# Reading a minibinder interface, side chain by side chain

Our target is a DUF4019 domain-containing protein from Variovorax: MKIRPIAACLLTLATYCTAASAQDVDPGALVKAAQATVQQIDEGRAAAVWDGMSAAVKQRVSRKDFTEATARSRQSLGTPGVRYWVTVSRQQAQGTSSIPAGMYSSVEFESLVGGTKTVRELVSFRLDEDNTWRASGYTVRSDAR

Our starting design is a minibinder of 63 residues: NDNDDSGVPFKVKFKGRFVYLTVTSEKGVKKKRYDVEKEERPPKNDKELFDFVLEKLLEIKNQ

Modelled complex:
Amino acid sequence: MKIRPIAACLLTLATYCTAASAQDVDPGALVKAAQATVQQIDEGRAAAVWDGMSAAVKQRVSRKDFTEATARSRQSLGTPGVRYWVTVSRQQAQGTSSIPAGMYSSVEFESLVGGTKTVRELVSFRLDEDNTWRASGYTVRSDAR
Amino acid sequence: NDNDDSGVPFKVKFKGRFVYLTVTSEKGVKKKRYDVEKEERPPKNDKELFDFVLEKLLEIKNQ
């Protein structure tokens, strides 16, 4: 006699339990995830970054808008040098029409372009309702001034 | 108790040999600065640095 509903139950339970356990915020793990995110953007894969984003964030930022904004912000960077993390944070946000409420984490990197221009990149993550940290934003600032 | 990492707001800034911690709790905002080169066992790599940071965050949270 064989029971047929096993796969659906096991997949659902294992996914949520594993994700919640593995997704507790650890500054080192967050920097690693942020490094992977900026590497995808360096490779022209901003669309893939969006595909893995927080579901709540996807409802407020379209794939097209994200990829175009990312391309614009990267247009003036040139070839970045080695990135060094300068900030890691975790904050509760109450939400706006543009940013869903939730727990957010972020990593800020600093790098030099052309040996002289300081560039700051902020990668943000949101703790989704399934207790998984997912990317939620990418922002670039040049400090040539 | 043993999974008491429930999302206390924090900020860690690294500049040169200094680590700056800001922790926000119901008791208020606490800021600390650590000179990692003056520690008994200075962190030698990013993993040890993040372990150091986590230790200090937990100390402040548990005050």

Let's begin with the site. The target offers a strand running from Y84 to Q92 and, beside it, a helical patch of P27, G28, L30 and V31, preceded by loop residues V25 and D26. The binder pairs its first strand with the target's through the backbones of F10, V12 and F14. Its helix rests against the patch and target W85, while a loop reaches target R90.

Every structure here is computed, as is every judgment of whether binding rises, falls or holds; nothing is measured. We compare each mutant with the parent, meaning the best design so far.

## The middle of the paired strand

We start with V to T at position 12. The binder's valine lies against target W85 and makes a backbone hydrogen bond with target V88. The predicted effect on binding is a reduction. The mutant cannot be placed reliably on the target. Threonine has nearly valine's shape, so the likely cost is a hydroxyl where a methyl met the ring.

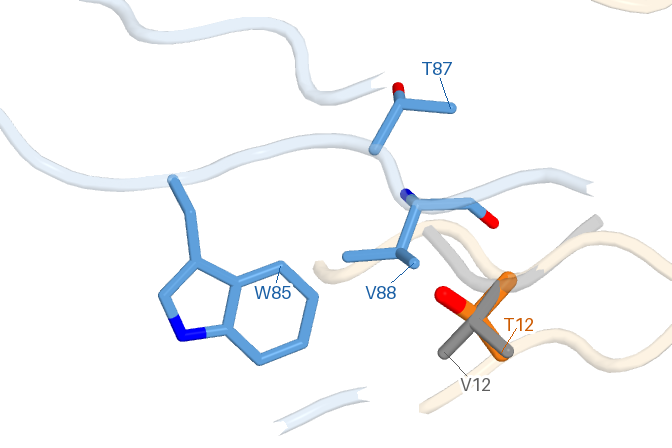
V to T at position 12, laid onto the parent's pose, with the old side chain gray, the new one orange and target W85, T87 and V88 blue. Dashes in these pictures mark polar contacts in a single prediction; some don't hold up in repeat predictions, and the text doesn't count them.

Next is V to D at position 12, at the same contact with target W85. Introducing aspartate lowers the predicted affinity, and the pose is uncertain. Shielding a charge from water here is probably expensive.

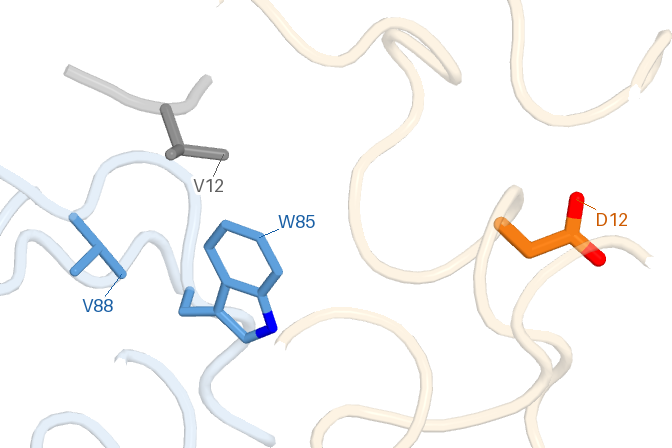
V to D at position 12, laid onto the parent's pose, by target W85 and V88.

What about V to W at position 12, offering target W85 another aromatic ring? This swap is expected to leave a weaker binder. No dependable pose emerges; tryptophan may be too bulky to let the strands pair.

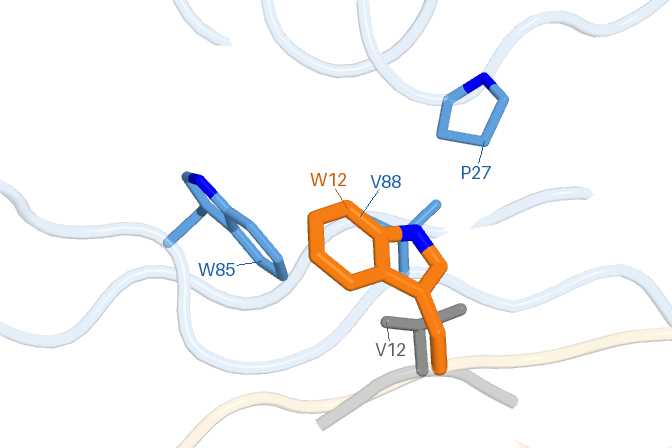
V to W at position 12, overlaid on the parent, with target P27, W85 and V88.

With V to G at position 12, we remove the side chain that meets target W85. The computed verdict is an impaired binder, with no trustworthy placement. Glycine presumably gives up the packing and loosens the strand. V12 stays.

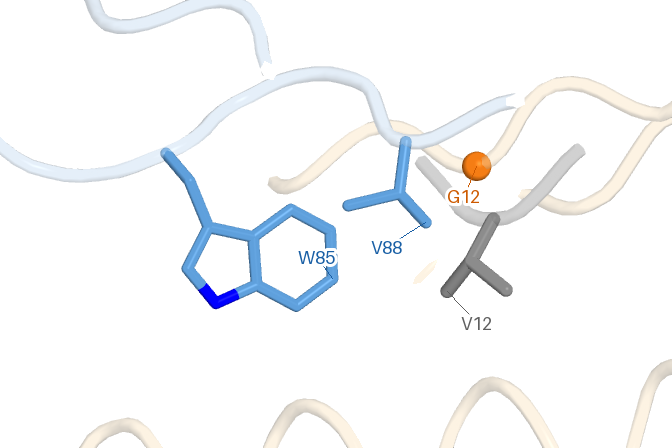
V to G at position 12, beside target W85 and V88.

## The loop and the packing around the strand

Now consider V to E at position 8, a binder loop residue whose backbone hydrogen-bonds to target R90. The modelled effect is reduced binding. You might anticipate a salt bridge, but there is no reliable pose to inspect, and the parent's backbone contact doesn't explain the loss.

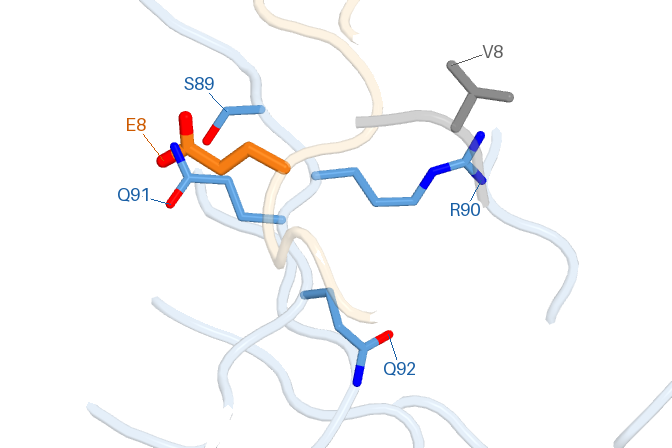
V to E at position 8, laid onto the parent's pose, near target S89 through Q92.

This mutant combines K to D at position 13 with F to I at position 50. The lysine only grazes target V86 and T87; the phenylalanine rests on target G28, V31 and W85. Introducing both keeps predicted affinity about level. Binder D13 hydrogen-bonds to target T87, and I50 meets target P27, G28 and W85. The substitutions could each be neutral or could cancel, and neither is kept.

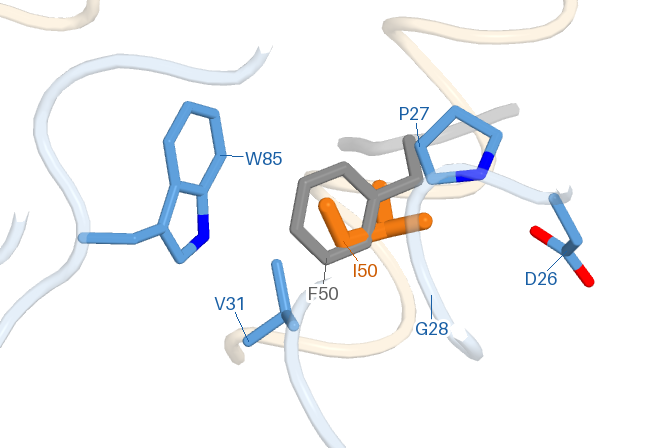
F to I at position 50, among target P27, G28, V31 and W85.

Another pair is F to L at position 10 and F to Y at position 50. Binder F10 lies along target V88, S89 and R90, while F50 covers the helical patch and target W85. Together, the swaps give a weaker predicted binder. Its placement is unresolved, and either the lost ring or the added hydroxyl could be responsible.

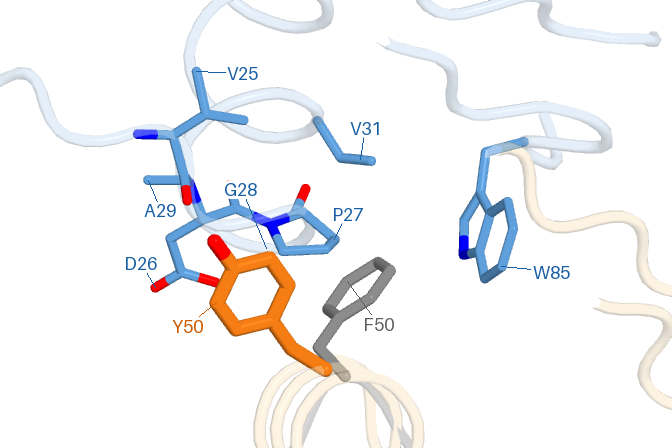
F to Y at position 50, overlaid on the parent, with target V25 through A29, V31 and W85.

Back in the loop, we have D to L at position 5, replacing a salt bridge to target R90. The computed verdict is an improved binder, and it becomes the parent. L5 makes a backbone hydrogen bond to that arginine, and binder F10 gains contact with target P27. Perhaps the loop settles differently; an exposed salt bridge is often worth little in water.

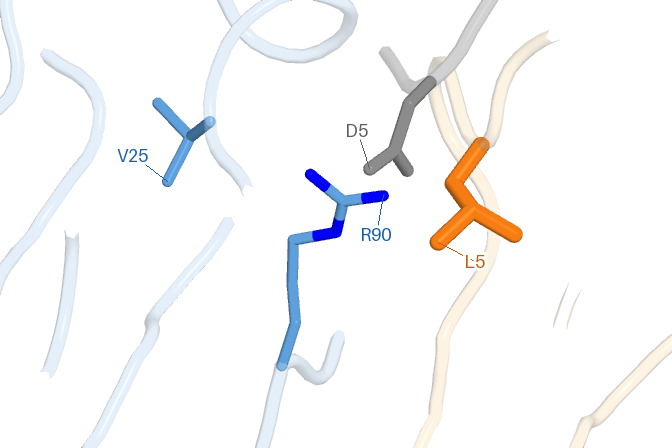
D to L at position 5, with target V25 and R90.

From this parent comes L to A at position 5, shortening the residue whose backbone holds target R90. The predicted effect is a large reduction in binding, and no pose can be trusted. Alanine could make the same bond, so the contacts don't account for this, though leucine's bulk may support the loop.

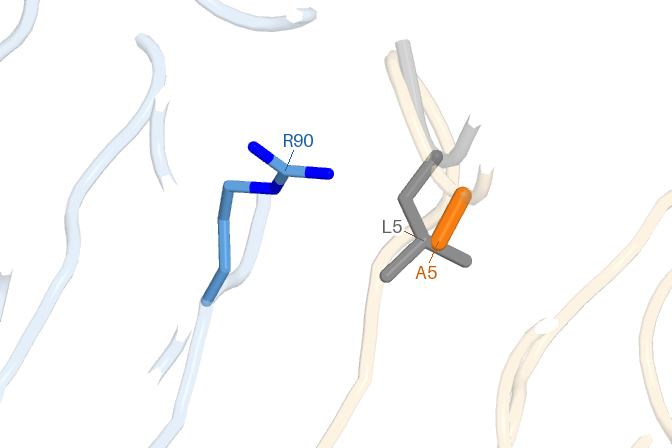
L to A at position 5, laid onto the parent's pose, by target R90.

We return to the valine against target W85 with V to K at position 12. Introducing lysine sharply lowers predicted affinity and leaves the docking uncertain. Taken with the other substitutions here, this suggests a pocket suited to a compact, nonpolar side chain.

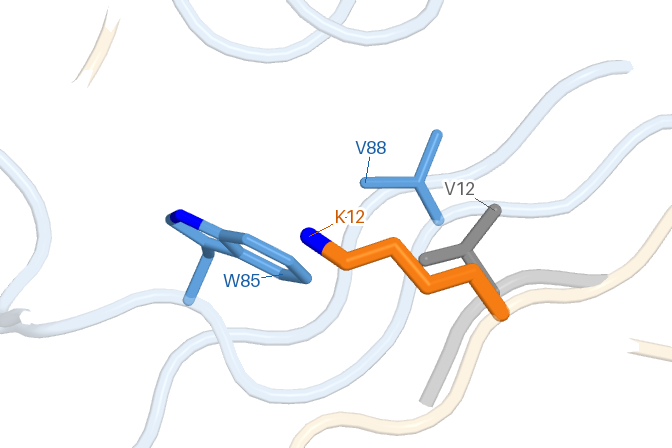
V to K at position 12, overlaid on the parent, with target W85 and V88.

## The face of the binder's helix

Take L to V at position 49, where the current parent's leucine touches target I3. The swap is expected to leave an about equally good binder. Valine just brushes target W85, and binder F10 picks up target V88. Leucine's extra reach seems dispensable, but the parent stays unchanged.

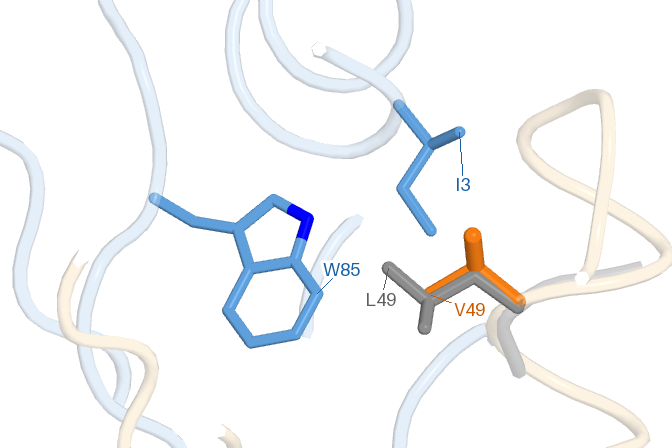
L to V at position 49, with target I3 and W85.

Next door is F to L at position 50. In this parent, the ring sits on target P27, G28, V31 and W85. The computed verdict is a greatly improved binder, which we carry forward. Leucine touches the same residues, while binder F10 gains target V88 and binder L54 gains target D26. A smaller, more pliable side chain may let the helix seat better. Isoleucine brought no such gain, but it branches differently and came with another substitution in an earlier parent.

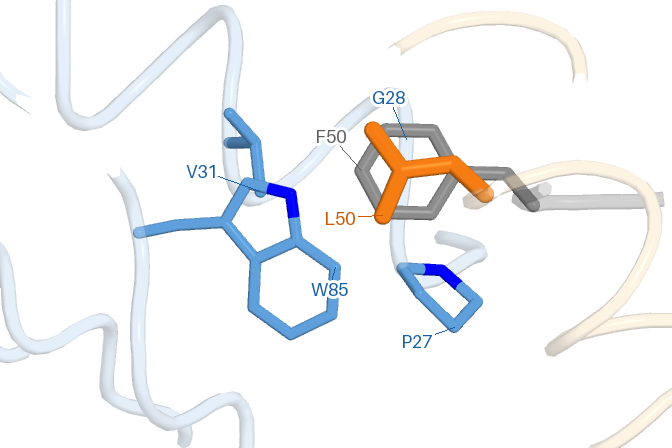
F to L at position 50, among target P27, G28, V31 and W85.

## The ends of the strand and the interface rim

Here we combine P to Q at position 9 with F to K at position 14. The proline hardly reaches target R90; the phenylalanine lies on target W85 and pairs its backbone with target V86. The predicted effect is an improvement, and both enter the parent. Q9 contacts target Q91 and Q92, hydrogen-bonding to the latter's backbone. K14 keeps the old contacts and adds a hydrogen bond to the backbone of target W85. Either new bond might help, as might removing proline from a strand, so we cannot divide the credit.

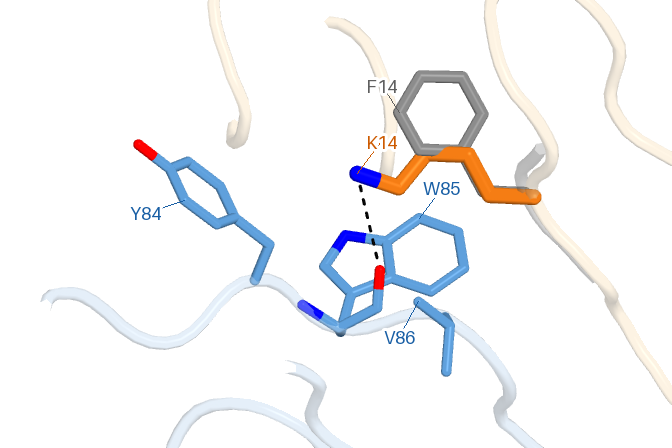
F to K at position 14, beside target Y84, W85 and V86.

Now K to R at position 14 changes the residue bonded to the backbone of target W85. Introducing arginine roughly preserves predicted affinity. That hydrogen bond goes, but the side chain lies against target W85 and V86 and the strands stay paired, which may compensate. We keep lysine.

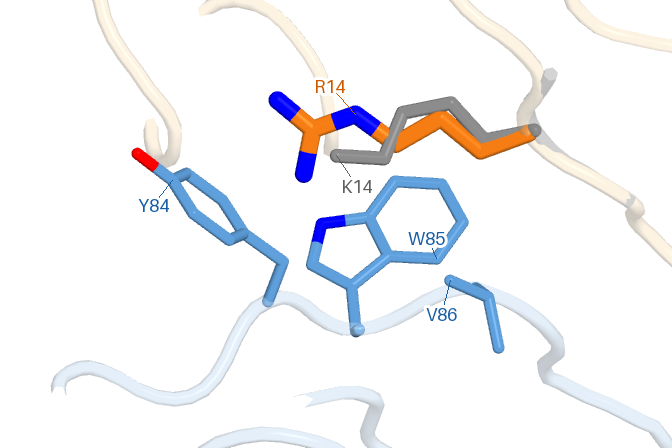
K to R at position 14, beside target Y84, W85 and V86.

Then comes F to I at position 10, where the ring spans target P27, V88, S89 and R90. The swap leaves a comparable binder in the prediction. Isoleucine retains only target S89 and R90, while binder Q9 and K11 lose their packing on target Q92 and S89, respectively. The surviving backbone bond to target R90 may matter more than those contacts. F10 remains.

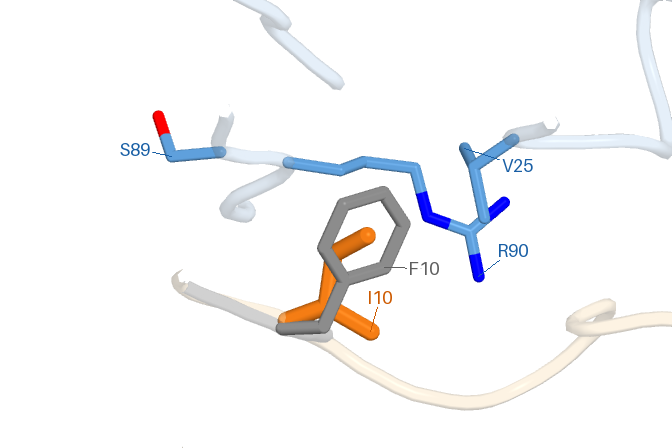
F to I at position 10, with the parent laid onto the mutant's pose, near target V25, S89 and R90.

With Q to T at position 9, we shorten the residue touching target Q91 and Q92. The computed verdict is an equivalent binder. Threonine loses the hydrogen bond to target Q92 and nestles against target R90, Q91 and M103, apparently an even trade. Glutamine stays.

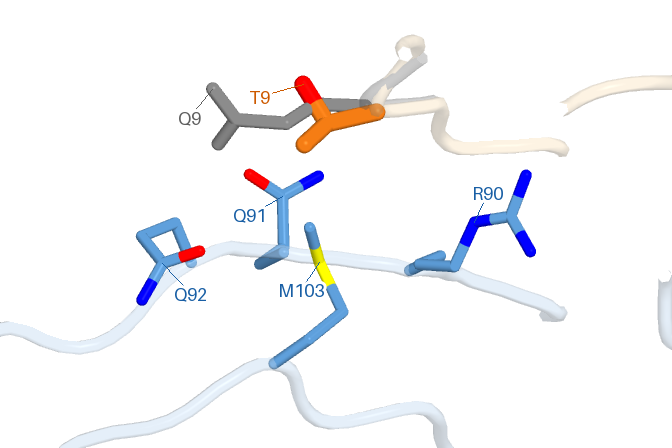
Q to T at position 9, with target R90, Q91, Q92 and M103.

Consider L to V at position 5 together with D to A at position 46. The leucine's backbone bonds to target R90, and the aspartate hydrogen-bonds to target W85. The predicted effect is reduced binding, so neither is kept. V5 retains the backbone bond and binder V53 gains target W85, but A46 makes no lasting contact. The lost hydrogen bond or the smaller loop residue could each be the cause.

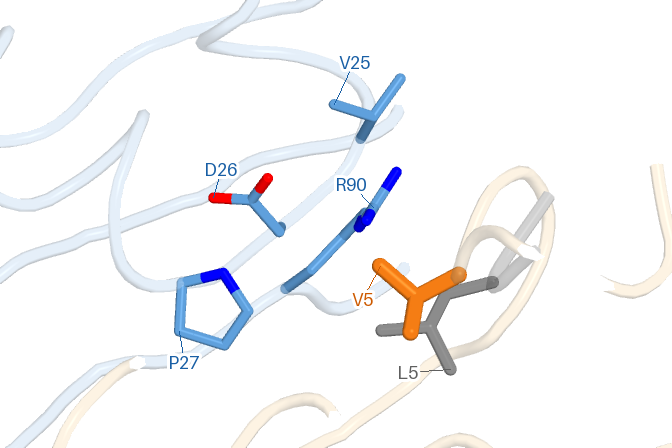
L to V at position 5, with target V25, D26, P27 and R90.

## The whole interface

The highest-ranked design is this one: NDNDLSGVQFKVKKKGRFVYLTVTSEKGVKKKRYDVEKEERPPKNDKELLDFVLEKLLEIKNQ

It carries D to L at position 5, P to Q at position 9, F to K at position 14 and F to L at position 50. It is predicted to bind far better than the start, and its interface is modelled with confidence.

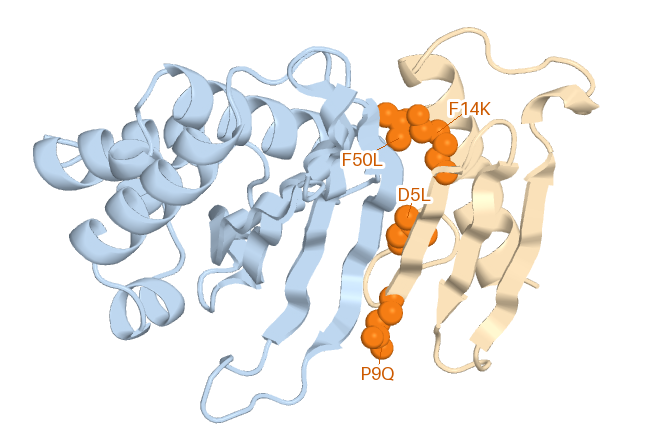
The final complex, with the target pale blue, the binder pale orange and side chains that differ from the start as orange spheres.

So what does this target want? The predictions favor a binder strand whose positions 10, 12 and 14 pair with target R90, V88 and V86, next to a helix whose nonpolar face covers target P27, G28, V31 and W85. On the binder, they favor valine at 12, leucine at 50, and leucine and valine at loop positions 5 and 8. Aspartate at 46 may be worth keeping, though it is never changed alone.

There is more latitude elsewhere: glutamine or threonine at 9, phenylalanine or isoleucine at 10, lysine or arginine at 14, and leucine or valine at 49. The predictions advise against alanine or aspartate at 5, glutamate at 8, and a polar, charged, oversized or missing side chain at 12.